Scientist: The target is an aspartyl protease family protein from Bacillaceae, possibly just one domain of it.

Target sequence: MELRVEDGLLIAKMGIEYQGKKLTLNNVLVDTGCSDSIFDTDLLAEIGLYVDYVNGMPTTMYGIGGKGEVCNQQIVNDLSIGGRVLNQFPLQLGITKDSYGFDGFIGLDFMMETNMVIDFSLIRSKL

Starting binder: SEKSYYKGVLRLIMGFYLASRGEDPNSFDVDKFNATDEQMIEAMVTYAGMDEEQAREALAIAKQ

Predicted structure:
Amino acid sequence: MELRVEDGLLIAKMGIEYQGKKLTLNNVLVDTGCSDSIFDTDLLAEIGLYVDYVNGMPTTMYGIGGKGEVCNQQIVNDLSIGGRVLNQFPLQLGITKDSYGFDGFIGLDFMMETNMVIDFSLIRSKL
Amino acid sequence: SEKSYYKGVLRLIMGFYLASRGEDPNSFDVDKFNATDEQMIEAMVTYAGMDEEQAREALAIAKQ
Repeated sequence: MELRVEDGLLIAKMGIEYQGKKLTLNNVLVDTGCSDSIFDTDLLAEIGLYVDYVNGMPTTMYGIGGKGEVCNQQIVNDLSIGGRVLNQFPLQLGITKDSYGFDGFIGLDFMMETNMVIDFSLIRSKL
Repeated sequence: SEKSYYKGVLRLIMGFYLASRGEDPNSFDVDKFNATDEQMIEAMVTYAGMDEEQAREALAIAKQ
């Protein structure tokens, strides 16, 4: 996973893989102020990870501005994000690309699950 | 765009709406709006956290 700072935002480039299908996400917001990670429904559908309308849970996520965003929470298994395999992980699927121009959001749930380390000395050298 | 956002919302929530009724959640085509306005408004109120006035406005924007 490669990190960069763009317009004052921490952005990741990462690979995702599901059932042998791979996709590169170039524009993922890394936000320690978010408790939940969200990925774009259309992008996950490209690797065969579809919204689970039977076992999923439609929910409203509230951001800093208090505006609600519609998401589906579902348990994922064998999903690789940034080289980390997720199992029994409650993931949010939402409309992030059309809403915000991001392929997804990495929040504290993913950071804690993967013991993510952010090294700002490497980020500055990449600018 | 705001149009693209509300079309995305509809695509997501109409799947849940149809599944709740025992229908195929993948049968909704947001480019054809192949459901009644009342169904789409009900789905937005139920699943998207909107009141009816917000849902009617969102639907109008999606259909522009």

Colleague: Every structure and binding outcome here comes from a computed prediction, not a measurement.

Scientist: In the binder's first helix, Phe16 rests against the target's Val51, Tyr53, Pro58 and Asn72. What does Phe16Met do to affinity?

Colleague: Predicted affinity rises sharply, and this becomes the working design. Met16 keeps the target's Tyr53, Pro58 and Asn72, trading Val51 for Val70. A flexible chain probably fits this largely nonpolar patch better than a rigid ring. The binder's Ser4 also gains a hydrogen bond to the target's Asp98.

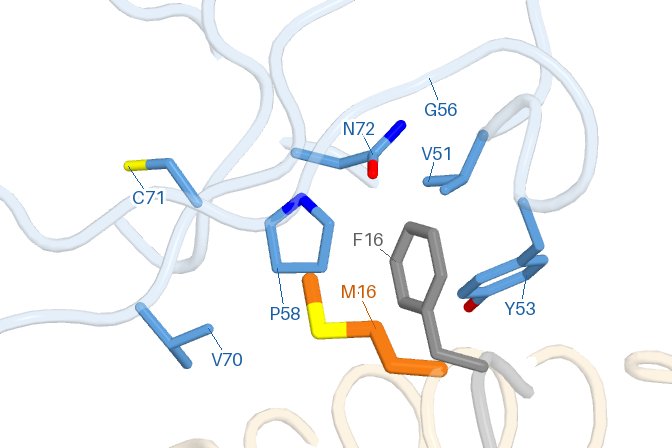
Phe16Met near the target's Tyr53, Pro58, Val70 and Asn72, with the old side chain gray, the new one orange and target residues blue. Throughout, dashed lines are the polar contacts of just the one model drawn; some don't hold up in repeat predictions, and the text doesn't count them.

Scientist: Gly15, in the same helix, just grazes the target's Tyr53. After Gly15Ile, how well does the binder bind?

Colleague: Probably far less well, and no reliable pose emerges. The helix may lie too close to the target here to admit a branched side chain.

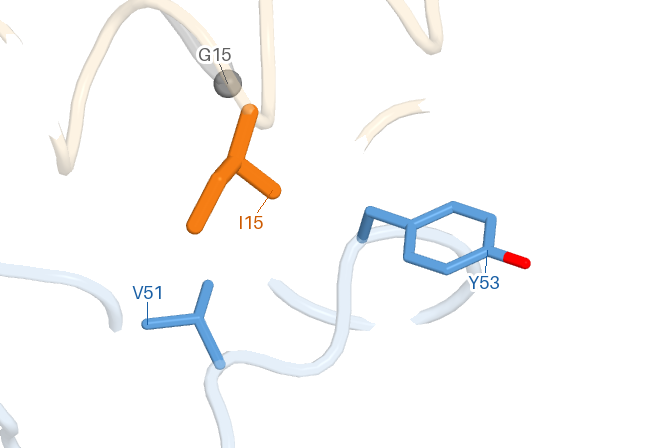
Gly15Ile with the target's Val51 and Tyr53.

Scientist: The binder's Gly8 only brushes the target's Ile95. Would Gly8Trp make it a poorer binder?

Colleague: No, it is predicted to be about as good, so Gly8 stays. Tryptophan reaches the target's Thr41, Val51, Leu93, Gly94 and Ile95 and hydrogen-bonds to the Val70 backbone. But the pose shifts, and the binder's Tyr5 gives up contacts with the target's Asp98 and Ser99. Gains and losses may cancel.

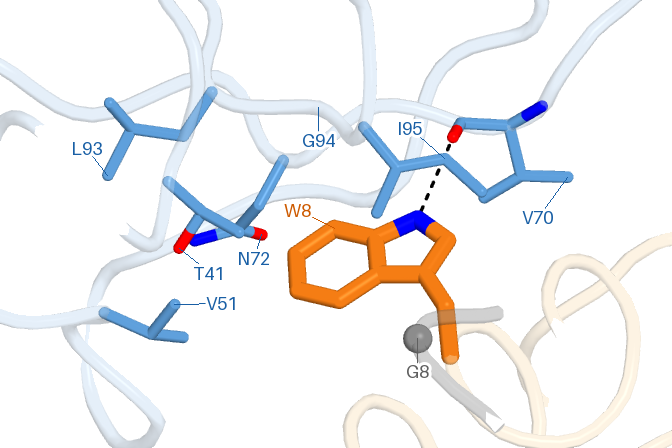
Gly8Trp with the target's Thr41, Val51, Val70, Leu93 and Ile95.

Scientist: In the binder's second helix, Tyr47 leans on the target's Pro58, and Ala48 skims its Val70. What is the effect of Tyr47Trp with Ala48Val?

Colleague: Predicted affinity drops steeply. Both new residues touch the same partners as before, so the contacts don't explain it, and this variant cannot separate the changes.

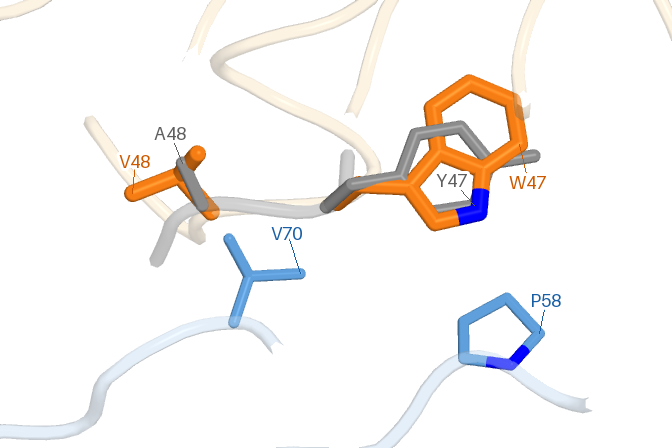
Tyr47Trp and Ala48Val with the target's Pro58 and Val70.

Scientist: Arg11, in the first helix, forms a salt bridge with the target's Asp42. How does the binder fare with Arg11Tyr plus Ala48Ser, again at the spot near the target's Val70?

Colleague: It probably binds much less well. Tyr11 merely grazes the target's Tyr53, and Ser48 makes no lasting contact. Losing the charge pair is a plausible cause, though the serine could contribute.

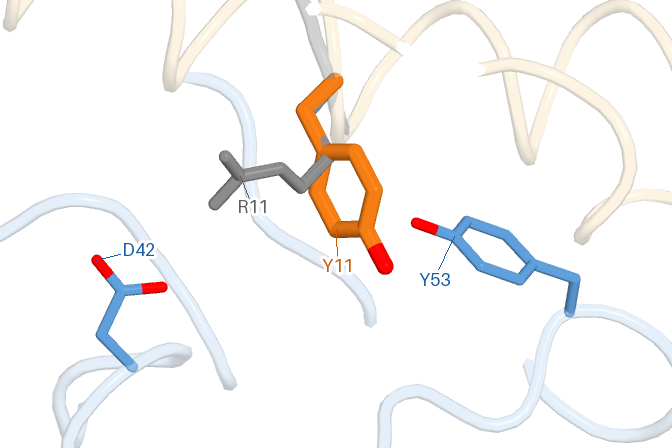
Arg11Tyr with the target's Asp42 and Tyr53.

Scientist: Pro25, in a binder loop, lies against the target's Tyr53. Suppose Pro25Ala comes with Ala48Gly, removing the methyl beside the target's Val70. Would binding suffer?

Colleague: No, the prediction is about level, and neither change is kept. Ala25 still meets the target's Tyr53, while Gly48 has no steady partner. Neither the proline ring nor that methyl seems essential.

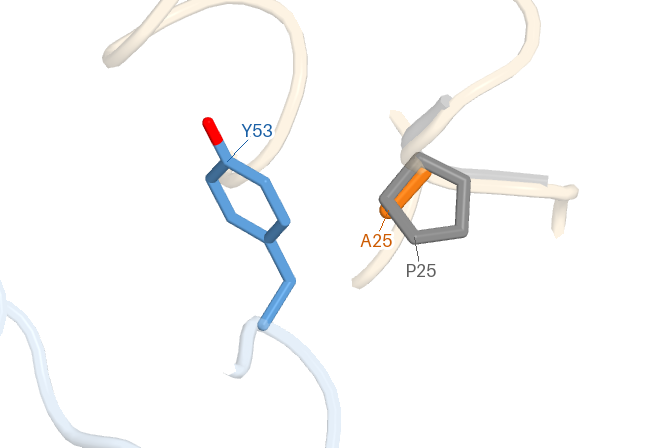
Pro25Ala with the target's Tyr53.

Scientist: Tyr5, early in the first helix, hydrogen-bonds to the target's Glu69 and touches its Ile95, Asp98 and Ser99. How does Tyr5Met affect affinity?

Colleague: Predicted affinity increases, and Met5 joins the working design. It keeps only the target's Asp98 and Ser99, while the binder's Val9 now meets Ile95. The hydrogen bonds from binder positions 4 and 5 both disappear. Perhaps the slimmer side chain lets the helix settle better, and exposed hydrogen bonds are worth little in competition with water.

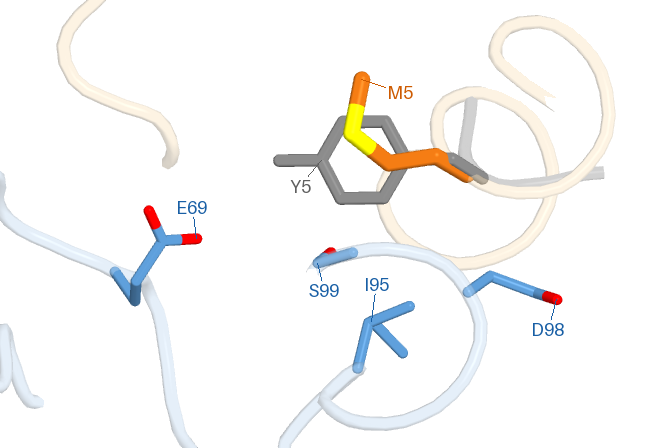
Tyr5Met with the target's Glu69, Ile95, Asp98 and Ser99.

Scientist: The binder's Ala48 now has no steady target contact. How well does it bind with Ala48Val alone?

Colleague: Probably about as well, so alanine remains. Valine only skims the target's Val70. That points to Tyr47Trp as the trouble in the earlier pair, although the working design has changed since.

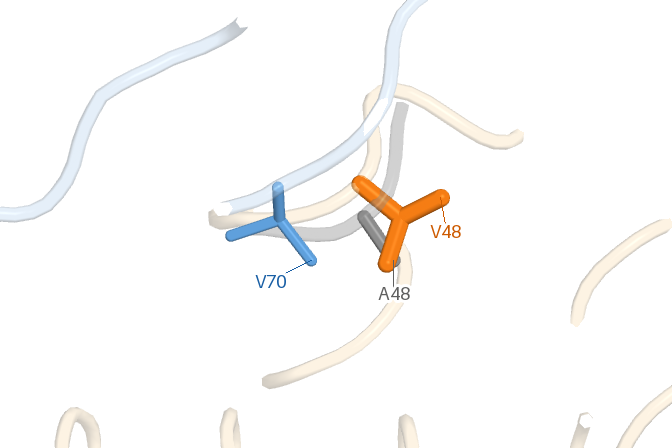
Ala48Val with the target's Val70.

Scientist: The binder's Ser4 now just brushes the target's Asp98. Would Ser4Ala weaken binding?

Colleague: No, it is expected to stay much the same, and the change is dropped. Alanine sits against the target's Asp98, suggesting that the serine hydroxyl adds little here.

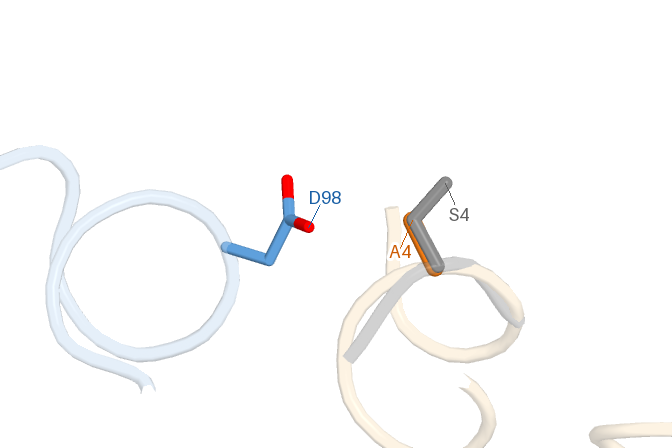
Ser4Ala with the target's Asp98.

Scientist: Leu12, midway along the first helix, nestles among the target's Val51, Tyr53, Val70 and Ile95. What is the effect of Leu12Ala?

Colleague: Computed affinity falls sharply, with no dependable pose. A lone methyl presumably leaves this hydrophobic pocket mostly empty, depriving the helix of an anchor.

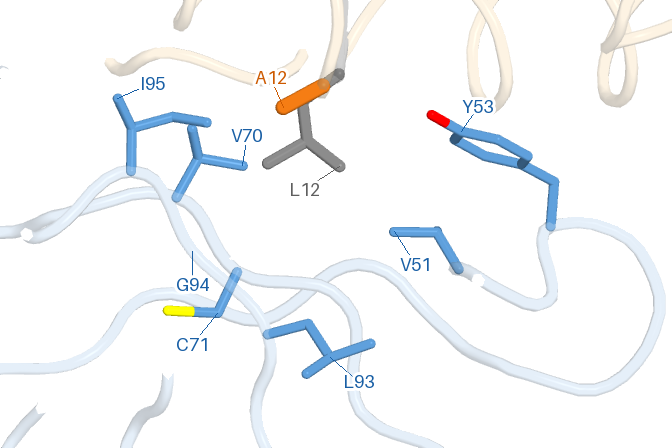
Leu12Ala, laid onto the earlier design's pose, with the target's Val51, Tyr53, Val70 and Ile95.

Scientist: The binder's Met16 touches the target's Tyr53, Pro58, Val70 and Asn72. How is binding after Met16Val?

Colleague: Probably far weaker, and the binder's placement is uncertain. Valine is likely too short to span the patch, and branching next to the backbone suits a helix less well.

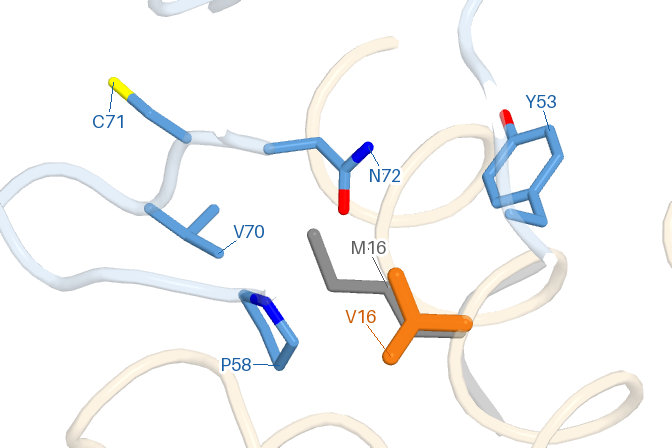
Met16Val with the target's Tyr53, Pro58, Val70 and Asn72.

Scientist: Suppose Leu12Phe puts a ring among the target's Val51, Tyr53, Val70 and Ile95, where leucine sits. Is the binder poorer?

Colleague: Yes, much poorer by prediction. Phenylalanine keeps those partners and adds the target's Thr41, Cys71, Asn72 and Gly94, while the binder's Val9 loses its contact with Ile95. The extra contacts may reflect crowding. With alanine also faring badly, the pocket seems selective about size.

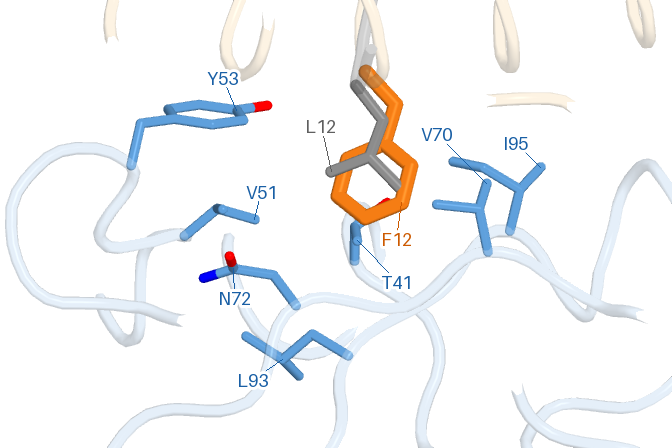
Leu12Phe with the target's Thr41, Val51, Tyr53, Val70, Asn72 and Ile95.

Scientist: The binder's Ser4 grazes the target's Asp98, and its Val9 rests on the target's Ile95. What do Ser4Lys and Val9His do together?

Colleague: Predicted affinity goes up, and both enter the working design. Lys4 lies against the target's Asp98, while His9 keeps Ile95 and adds a hydrogen bond to Glu69. A positive charge and a hydrogen-bond donor plausibly suit these acidic neighbours, but neither change can be credited alone.

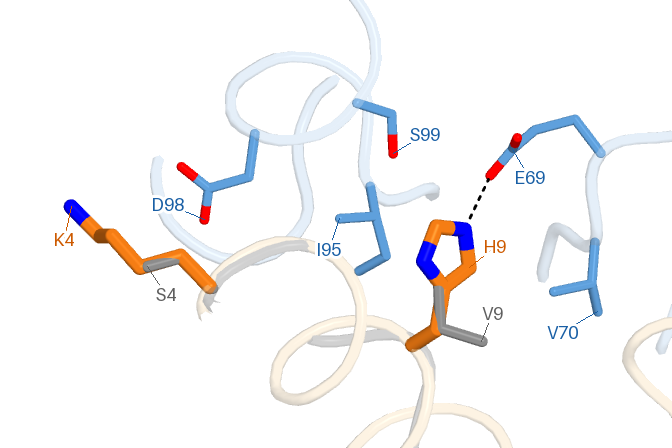
Ser4Lys and Val9His with the target's Glu69, Ile95 and Asp98.

Scientist: The binder's Leu12 still fills its pocket, and its loop residue Asn26 lightly touches the target's Tyr53. How well does it bind after Leu12Ile and Asn26Ile?

Colleague: Probably far less well. Ile12 retains only the target's Ile95, and Ile26 has no steady partner. The binder's Lys4 and Met5 leave the target's Asp98, while its Glu2 pairs with the target's Lys67. Isoleucine matches leucine in size, so its different branching may be the problem, though position 26 could share the blame.

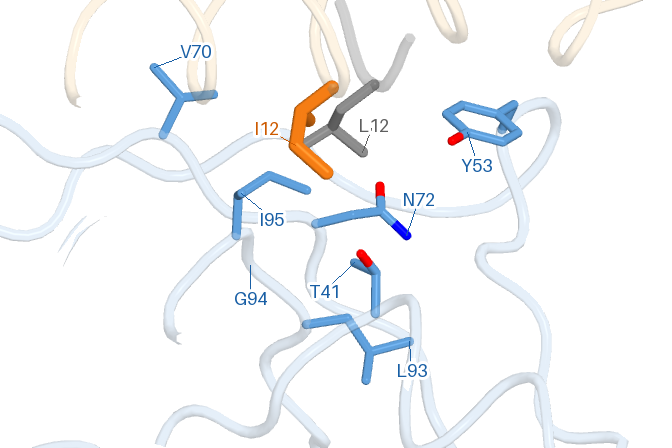
Leu12Ile with the target's Tyr53, Val70, Leu93 and Ile95.

Scientist: Would Tyr47Val, replacing the binder's ring against the target's Pro58, make it a poorer binder?

Colleague: Yes, the prediction is weaker. Valine still touches that proline, but the binder's Arg11 loses its salt bridge, and its Leu12 and Met16 lose the target's Val70. Tyrosine may help position the first helix. Since the tryptophan variant also suffers, bulk alone seems insufficient.

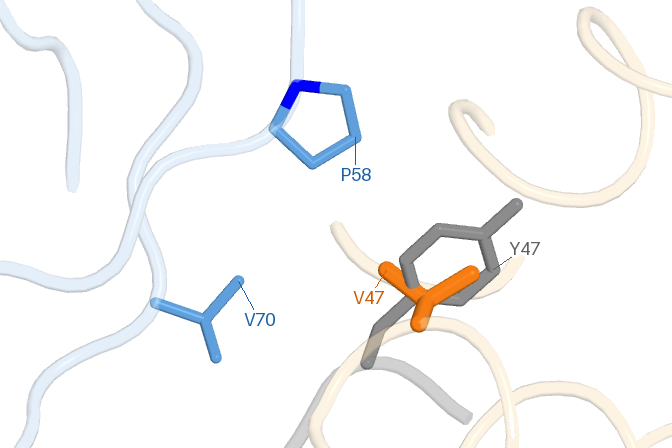
Tyr47Val with the target's Pro58 and Val70.

Scientist: Ala19, in the first helix, lies against the target's Tyr53, which also borders Leu12's pocket. What is the effect of Leu12Val with Ala19Lys?

Colleague: Expected affinity decreases greatly, and no convincing pose forms. Valine may underfill the pocket, in keeping with the alanine result, but a long, charged lysine beside the target's Tyr53 could also interfere.

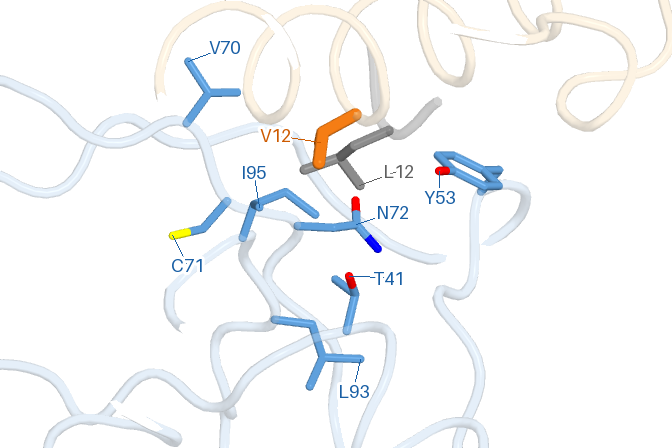
Leu12Val with the target's Tyr53, Val70, Leu93 and Ile95.

Scientist: With Lys4 and His9 present, the binder's Met16 still spans the target's Tyr53, Pro58, Val70 and Asn72. How does Met16Val fare now?

Colleague: It probably binds much less well here too. This time there is a pose: valine keeps the target's Tyr53 and Pro58 but misses Val70 and Asn72, and the binder's Leu12 loses the target's Ile95. That supports the idea that reach matters.

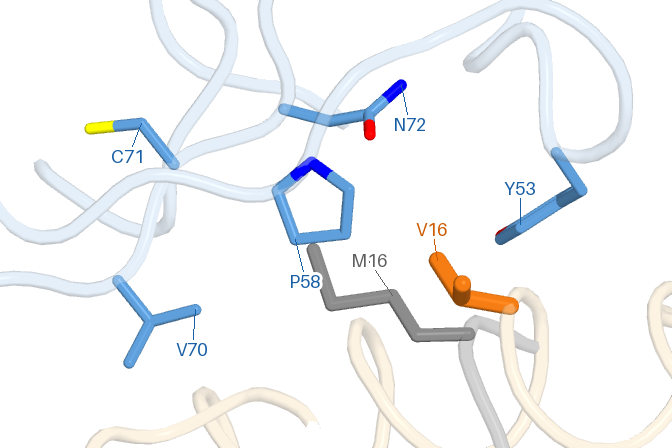
Met16Val with the target's Tyr53, Pro58, Val70 and Asn72.

Scientist: The binder's His9 hydrogen-bonds to the target's Glu69 and touches Ile95, while its Ala19 meets the target's Tyr53. Would His9Arg with Ala19Val weaken binding?

Colleague: No, it is predicted to hold about steady, and the working design stands. Arg9 forms a salt bridge with the target's Glu69 and a hydrogen bond to Ser99, and Val19 adds the target's Val54. However, the binder's Leu12 loses the target's Ile95, which may offset those gains.

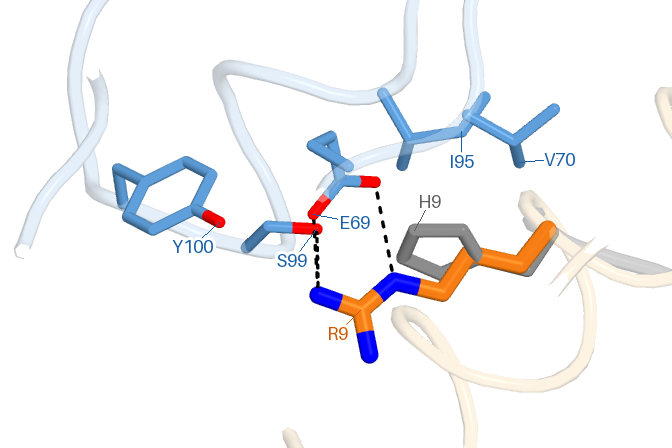
His9Arg with the target's Glu69, Ile95 and Ser99.

Scientist: The binder's Gly15 still just grazes the target's Tyr53. What does Gly15Pro do to affinity?

Colleague: Predicted affinity falls a long way. Proline presses against that tyrosine, the pose shifts, and the binder's Lys4 and Met5 lose their hold on the target's Asp98. Like isoleucine, it may crowd a tight gap, and proline also disrupts a helix's backbone hydrogen bonding.

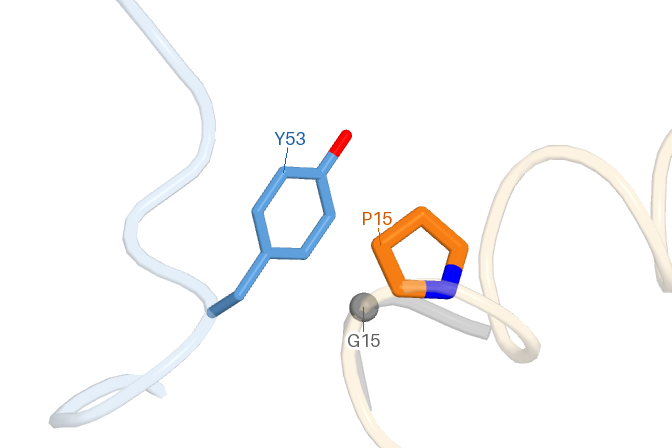
Gly15Pro with the target's Tyr53.

Scientist: Which design is best overall?

Colleague: The one carrying Ser4Lys, Tyr5Met, Val9His and Phe16Met. Its modelled interface is confident, and it is predicted to bind far better than the starting design.

Final binder: SEKKMYKGHLRLIMGMYLASRGEDPNSFDVDKFNATDEQMIEAMVTYAGMDEEQAREALAIAKQ

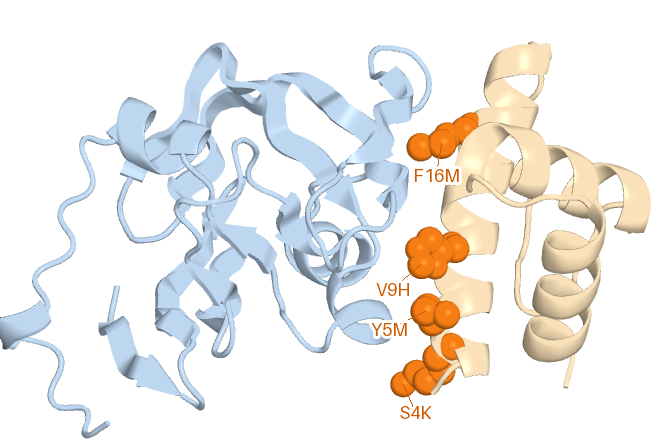
The whole final complex, with the target pale blue, the binder pale orange and side chains that differ from the start as orange spheres.

Scientist: What does this target want from a binder?

Colleague: The predictions favor a helix with well-fitted hydrophobic anchors: leucine at binder position 12, among the target's Val51, Tyr53, Val70 and Ile95, and long, flexible methionine at 16, reaching the target's Tyr53, Pro58, Val70 and Asn72. They also favor glycine at 15, methionine at 5 beside the target's Asp98 and Ser99, and tyrosine at 47 against the target's Pro58.

Around that core, they lean toward positive or hydrogen-bonding side chains facing the target's acids: the binder's Arg11 at Asp42, Lys4 at Asp98, and histidine or arginine at 9 near Glu69, though that evidence comes from paired changes. Binder positions 25 and 48 look tolerant.

The predictions argue against shrinking or enlarging Leu12, shortening Met16, putting isoleucine or proline at 15, and replacing Tyr47. Fit seems to matter more than extra contacts, since the added ones from Trp8 and Phe12 bring no predicted gain.